Designing an antibody Fv against threonine dehydratase from Bacillus solimangrovi

The surface covered by this antibody was a stretch of beta strands, with short loops alongside and a helix on one flank. The strands offered arginines, a methionine, aromatic rings and backbone groups available for hydrogen bonding, while the helix mixed hydrophobic and polar side chains. It belonged to threonine dehydratase from Bacillus solimangrovi, and the sequence used may represent just one domain of the protein.

Target sequence: MEYSLNCKNSALPCQVIVDEDNGRFMLRNADTSGEYFNSLEQMVLWIQENWHNEDFHDPAEFQQMCKALKGAVHL

Starting Fv: VH: EVQLVESGGGLVQPGGSLRLSCAASEISIKNLGMRWVRQAPGKGLEWVSDINYFSDAWYADSVKGRFSISRDNSKNTMYLQMSDLRAEDTAVYYCARGGLVGPNGKEVWGQGTTVTVSS VL: DIQMTQSPASLSASVGDRVTISCQASQDIRNDLNWYQHKPGRAPKLLIFDASSLHTGVPSRFSGSGSGTHFTLTISSLQPEDIATYYCLQFYTFPLTFGGGTKVEIK

Backbone model:
Amino acid sequence: MEYSLNCKNSALPCQVIVDEDNGRFMLRNADTSGEYFNSLEQMVLWIQENWHNEDFHDPAEFQQMCKALKGAVHL
Amino acid sequence: EVQLVESGGGLVQPGGSLRLSCAASEISIKNLGMRWVRQAPGKGLEWVSDINYFSDAWYADSVKGRFSISRDNSKNTMYLQMSDLRAEDTAVYYCARGGLVGPNGKEVWGQGTTVTVSS
Amino acid sequence: DIQMTQSPASLSASVGDRVTISCQASQDIRNDLNWYQHKPGRAPKLLIFDASSLHTGVPSRFSGSGSGTHFTLTISSLQPEDIATYYCLQFYTFPLTFGGGTKVEIK
């Protein structure tokens, strides 16, 4: 799964990469800095704390991504 | 300005232990991954360890089981606990912002601290 | 683990020369490769990220290309301040691995 979200005040998107087969859980902020995680669950927790609706031109797109990522967490 | 400052280097005997510190200023590390990289005399750069936001850690095979990376977000400081030190661990140790090193992300490194393992 | 092989290990060139440094990955790393410049007594400096993107403040004479397993760093017109050792780093997966470095000298 890969997502690209248009952020306010940046020409560059936020990006999310979920590659479970290779254990790659990564994201990039609009300043292109990024983070890795051990799991999708950790990535979702990080996004919830650090990304907010007001960061995005389309908050509904952001919420739809968050819902899709949470639905993919296997608990 | 954003700075990382390493400390705790020195001379230590083989089999000894040492704890390195990396103090950050003008940037909070609590939401960031952090990294240690070293360079032995006459050698290239070698990745040592990363720690993420949740304190999960990754290590180079050469240091697994001997080194432990940790963070104290209340002190805005990262640590590298080195145990069972060997001559090949002699190097300059740099701390740096970890994670995916983004193009405009505040690329920041410390100036390094020297560890010398010698009898 | 992913092995990164840099070549040449060292080179000498004149001011104004075009310099090319290569980096080979032992497996496909897509474009998850950075180039660093390292001068003695200083911290490493990011030049190129994601194989080909120029980091902020880096002179335009530096460029990167490649994807998959073969990557190059090019200095279009070598300057005296470019004397350094250059490293590639893959960040596709842990453990992260540097290339062995390429030492660039004048003359």

All structures and effects described here are predictions from a structural model, and none was verified by measurement. HC and LC mark the antibody's heavy and light chains, each numbered sequentially, and residues without a chain label belong to the target. Each candidate was built on, and compared with, the best design so far, called the template.

1. The opening candidate changed G to P at HC position 102, in CDR-H3, where the glycine only grazed T32 and S33. Predicted binding after the mutation: improved. The proline made equally faint contact, while HC P103 moved from T32 to S33 and HC G33 lost its backbone hydrogen bond to E35. These contacts did not explain the gain, though proline may have stiffened the loop in a useful shape. The mutation entered the template.

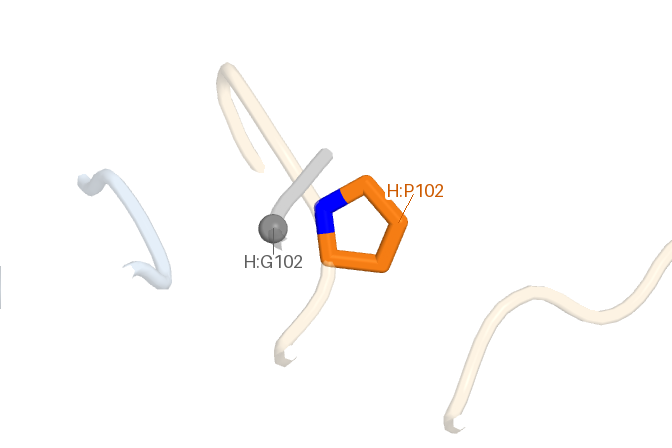
G to P at HC position 102, with the old binder laid onto the new pose, the old side chain gray, the new one orange, and no target residue (blue in the close-ups) near enough to draw. These views use one predicted model apiece and draw its polar contacts as dashes; the text goes by what most predictions agree on, which may be fewer bonds.

2. This candidate combined F to S at LC position 49 with Y to W at LC position 92. The framework phenylalanine rested against T32, and the CDR-L3 tyrosine lay along R24 and hydrogen-bonded to it. Modelled binding worsened sharply, and the pair was dropped. The antibody could not be placed reliably, so no new contacts could be read. Serine gave up a ring, and tryptophan added bulk while removing a hydroxyl; either could have been responsible.

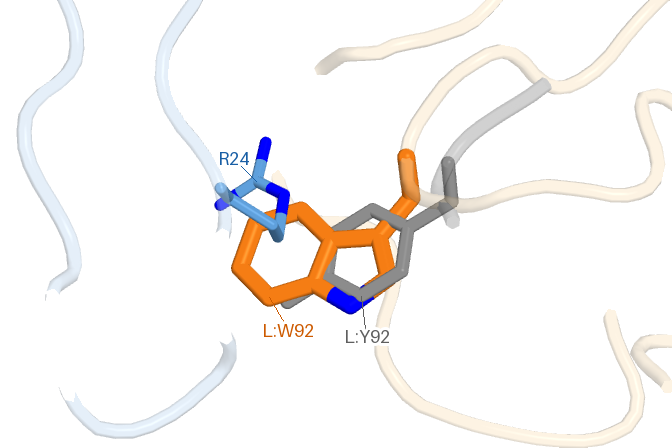
Y to W at LC position 92, shown with R24.

3. Next came Y to F at HC position 53 and G to S at HC position 99. The CDR-H2 tyrosine leaned on W46 and hydrogen-bonded to E49 on the helix, while the CDR-H3 glycine brushed G34 and Y36. The predicted call: much weaker binding, so the template stayed. No dependable pose emerged. Phenylalanine lacks the hydroxyl suited to E49, and serine might have crowded the strand, but the effects could not be separated.

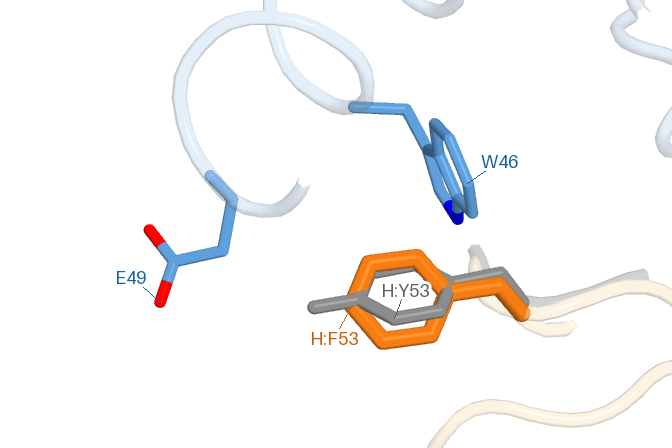
Y to F at HC position 53, beside W46 and E49.

4. The mutation here was D to E at LC position 50, a CDR-L2 residue that formed a salt bridge with R28. In summary, it was a large predicted setback and was discarded. The model found no convincing placement. Since the charge was preserved, the salt bridge probably depended on aspartate's shorter reach.

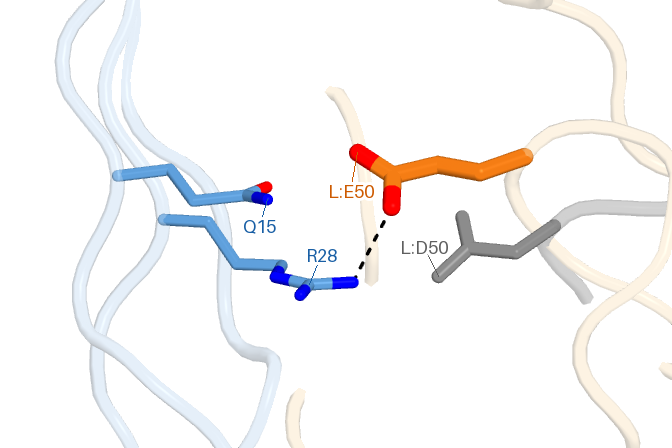
D to E at LC position 50, with Q15 and R28.

5. The same exchange, D to E, was made at HC position 50 in CDR-H2, where aspartate touched and hydrogen-bonded to Y36. In silico, it lowered the expected affinity, and it was not kept. The pose was uncertain, but a longer side chain may have fitted poorly beside the target's ring.

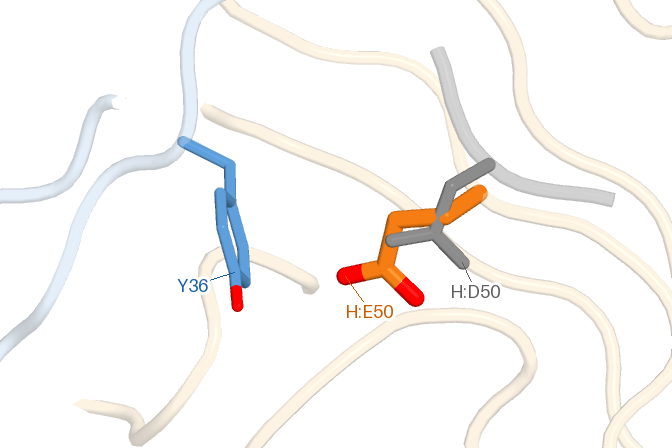
D to E at HC position 50, next to Y36.

6. Back at LC position 50, D to F replaced the salt-bridge partner of R28. Predicted binding after this mutation: greatly reduced. The complex again had no trustworthy pose, and the aspartate stayed. An aromatic ring can stack on arginine but cannot balance its charge. Together with the glutamate result, this suggested that the site needed a side chain both short and acidic.

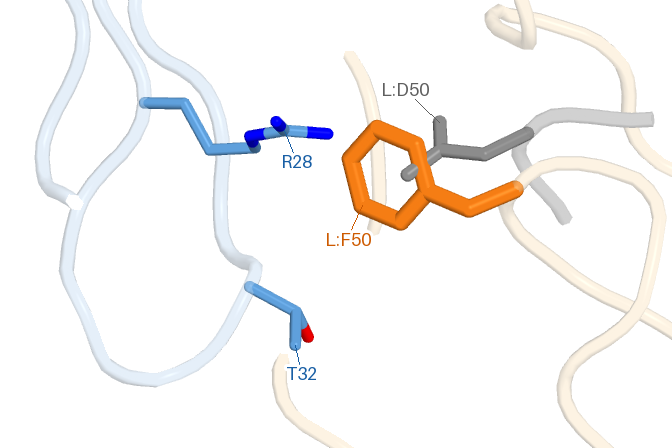
D to F at LC position 50, with R28 and T32.

7. This candidate changed D to T at HC position 56 in CDR-H2. The aspartate sat against N38 and hydrogen-bonded to Q42. Modelled binding improved greatly. Threonine kept both interactions, while HC N52 gained a hydrogen bond to Q42 and HC F54 gained contact with L45. Neither N38 nor Q42 is charged, so a neutral, branched residue may have served them at a lower cost in shed water and helped the loop settle against the helix. The threonine was carried forward.

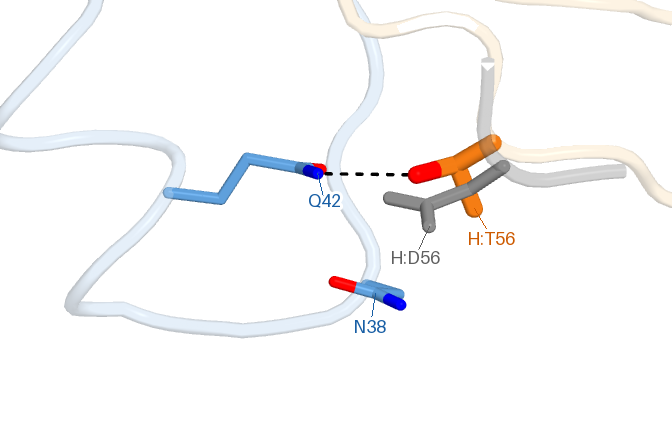
D to T at HC position 56, alongside N38 and Q42.

8. Y to N at HC position 53 was paired with L to W at HC position 100. The tyrosine engaged W46 and E49, and the CDR-H3 leucine touched G34. The prediction called for far weaker binding, and neither mutation was retained. Tryptophan spread across I17, M26, L27, R28, G34 and Y36, with a backbone hydrogen bond to G34, but asparagine only skimmed F37 and W46. HC K30 and HC N31 picked up E49 and W46, respectively, and LC T93 left R24. The added contacts evidently did not compensate, perhaps for the missing tyrosine or perhaps for strain from the larger ring.

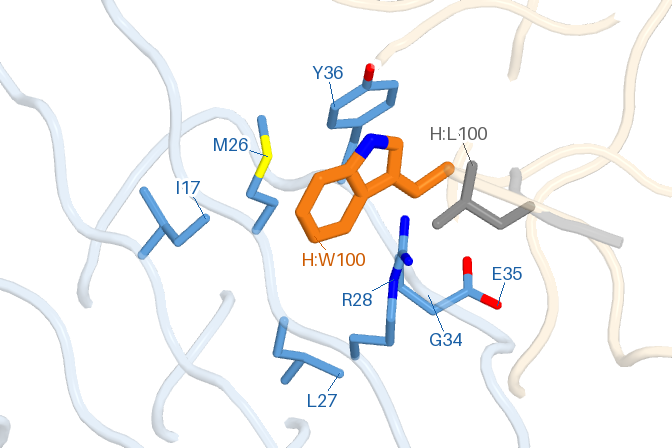
L to W at HC position 100, among I17, M26, L27, R28, G34, E35 and Y36.

9. This candidate carried D to Y at LC position 32 and F to L at LC position 94. The CDR-L1 aspartate formed a salt bridge with R24, and the CDR-L3 phenylalanine met Y36. The computed verdict was an improvement, and both joined the template. Tyrosine traded the salt bridge for contact with M26, leucine stayed against Y36, and HC V101 gained contact with T32 and a backbone hydrogen bond with S33. Covering the hydrophobic methionine plausibly helped, although the credit belonged to the pair.

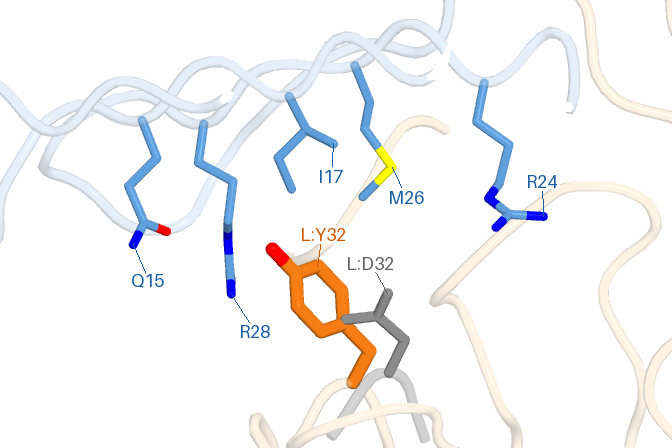
D to Y at LC position 32, with Q15, I17, R24, M26 and R28.

10. Here G to H at HC position 33 accompanied D to Y at HC position 50. The CDR-H1 glycine hydrogen-bonded to E35 through its backbone, and the aspartate now only brushed Y36. In silico, expected affinity fell steeply, so the template stood. Histidine hydrogen-bonded to E35 and tyrosine reached the backbone at G34 and Y36, but the whole antibody shifted. Despite gains elsewhere, HC L100 lost M26, R28 and its backbone bond with G34. The added bulk probably pried CDR-H3 out of place, consistent with the earlier result for glutamate at HC position 50.

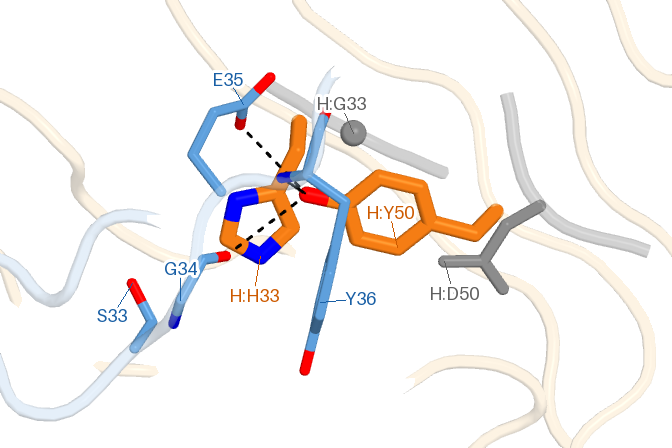
G to H at HC position 33 and D to Y at HC position 50, with S33, G34, E35 and Y36.

11. The next mutation was F to L at HC position 54, whose CDR-H2 ring nestled among F37, Q42, L45 and W46. Predicted binding afterward: sharply reduced. Leucine kept only Q42, and HC Y53 picked up F37 but lost its hydrogen bond to E49. Being hydrophobic was apparently not enough, as this patch seemed to need the broad, flat ring. Phenylalanine remained.

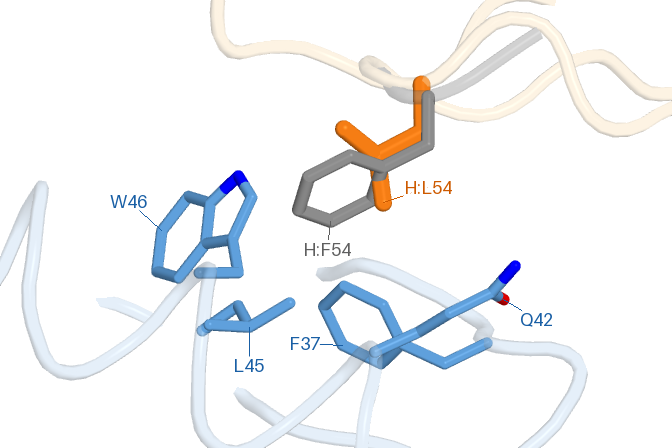
F to L at HC position 54, among F37, Q42, L45 and W46.

12. This candidate changed L to R at HC position 100. In the current template, leucine contacted M26, R28, G34, E35 and Y36 and shared a backbone hydrogen bond with G34. Modelled binding became much worse, and the mutation was set aside. Arginine left that site entirely and lay against N50, while HC P103 lost S33. A long, positive side chain was probably a poor match for a partly hydrophobic spot bordered by R28.

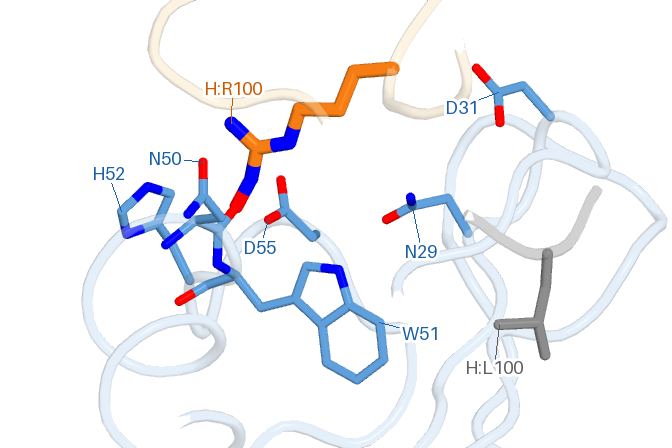
L to R at HC position 100, with the old binder laid onto the new pose and N29, D31, N50, W51, H52 and D55 drawn.

13. Then came Y to I at LC position 32, where the tyrosine rested on M26. The predicted call: a severe loss of binding, which left tyrosine in place. The pose was too uncertain to interpret. Aspartate had been workable here with its salt bridge, and tyrosine with its reach to M26; short, branched isoleucine may have supplied neither.

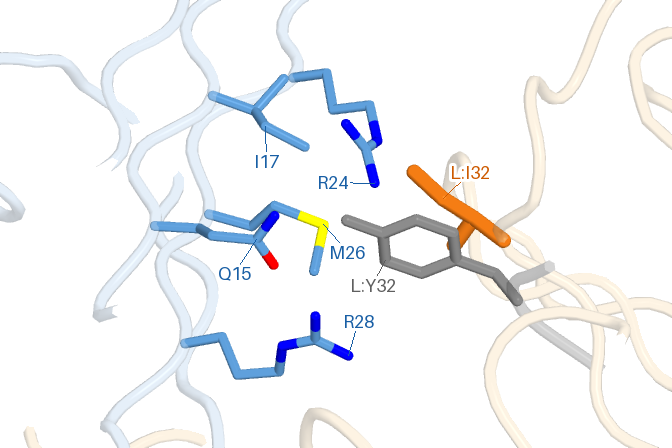
Y to I at LC position 32, with Q15, I17, R24, M26 and R28.

14. L to P at LC position 94 altered a residue lying against Y36. In summary, the predicted effect was about neutral, and the template kept leucine. Proline still touched Y36. The backbone bond with G34 passed from HC L100 to HC G99, HC Y53 gained one to E35, and LC T93 left R24. With phenylalanine, leucine and proline all reaching Y36, this position appeared to accept varied nonpolar shapes.

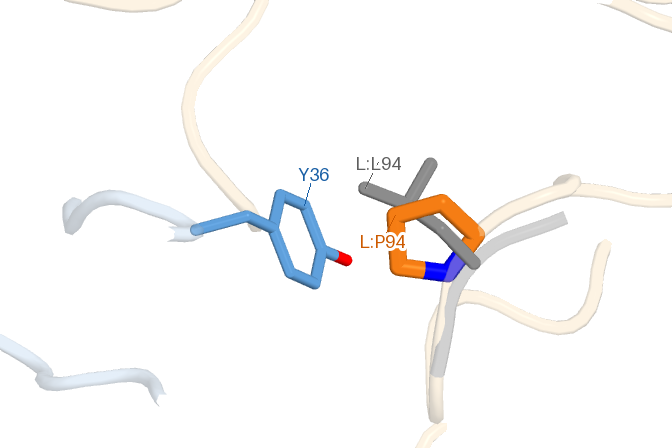
L to P at LC position 94, beside Y36.

15. This candidate joined F to Y at HC position 54 with T to N at HC position 56. Phenylalanine occupied the patch formed by F37, Q42, L45 and W46, and threonine engaged N38 and Q42. In silico, expected affinity dropped heavily, and both were rejected. No reliable complex was obtained. The added hydroxyl may have had no room, or asparagine, shaped much like the original aspartate, may have undone the benefit of threonine.

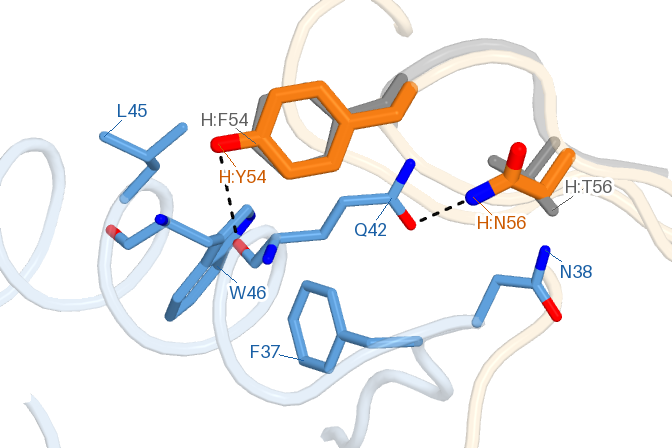
F to Y at HC position 54 and T to N at HC position 56, with F37, N38, Q42, L45 and W46.

16. Y to R at HC position 53 came with P to N at HC position 103. The tyrosine met W46 and E49, and the CDR-H3 proline touched D31 and S33. Predicted binding after these mutations: greatly reduced, leaving the template unchanged. The model could not settle on a pose. Arginine could in principle pair with E49, but losing the aromatic ring, loosening CDR-H3, or both may have cost more.

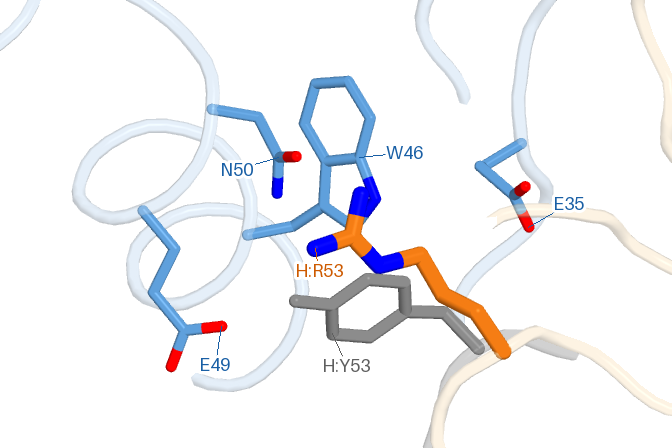
Y to R at HC position 53, with the variant laid onto the earlier design's pose near E35, W46, E49 and N50.

The best design overall was candidate 9. It carried G to P at HC position 102, D to T at HC position 56, D to Y at LC position 32 and F to L at LC position 94. It was predicted to bind far better than the starting Fv, and its interface was modelled with confidence.

Final Fv: VH: EVQLVESGGGLVQPGGSLRLSCAASEISIKNLGMRWVRQAPGKGLEWVSDINYFSTAWYADSVKGRFSISRDNSKNTMYLQMSDLRAEDTAVYYCARGGLVPPNGKEVWGQGTTVTVSS VL: DIQMTQSPASLSASVGDRVTISCQASQDIRNYLNWYQHKPGRAPKLLIFDASSLHTGVPSRFSGSGSGTHFTLTISSLQPEDIATYYCLQFYTLPLTFGGGTKVEIK

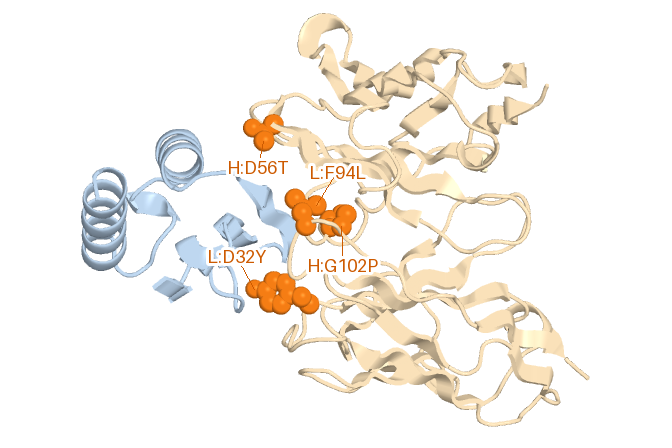
The whole final complex, with the target pale blue, the binder pale orange and the side chains that differ from the start shown as orange spheres.

On the helix side, the predictions favored phenylalanine at HC position 54 against F37, Q42, L45 and W46, and a small, neutral threonine at HC position 56 beside N38 and Q42. Tyrosine at HC position 53 suited W46 and E49, although its replacements were only tried alongside other mutations.

Along the strands, they favored leucine at HC position 100, touching M26 and Y36 with its backbone bonded to G34, and proline at HC position 102, probably for loop shape. The light chain did best with a short acid at LC position 50 for R28 and tyrosine at LC position 32 over M26. LC position 94 was more forgiving, with leucine or proline serving against Y36.

The predictions argued against enlarging HC position 50, alone or together with HC position 33, putting a positive charge at HC position 100, lengthening or removing the acid at LC position 50, and swapping the rings at HC position 54 or LC position 32 for branched aliphatic side chains. Across this surface, they favored a close fit that preserved the backbone pairing with the strand over bulkier residues that simply touched more of the target.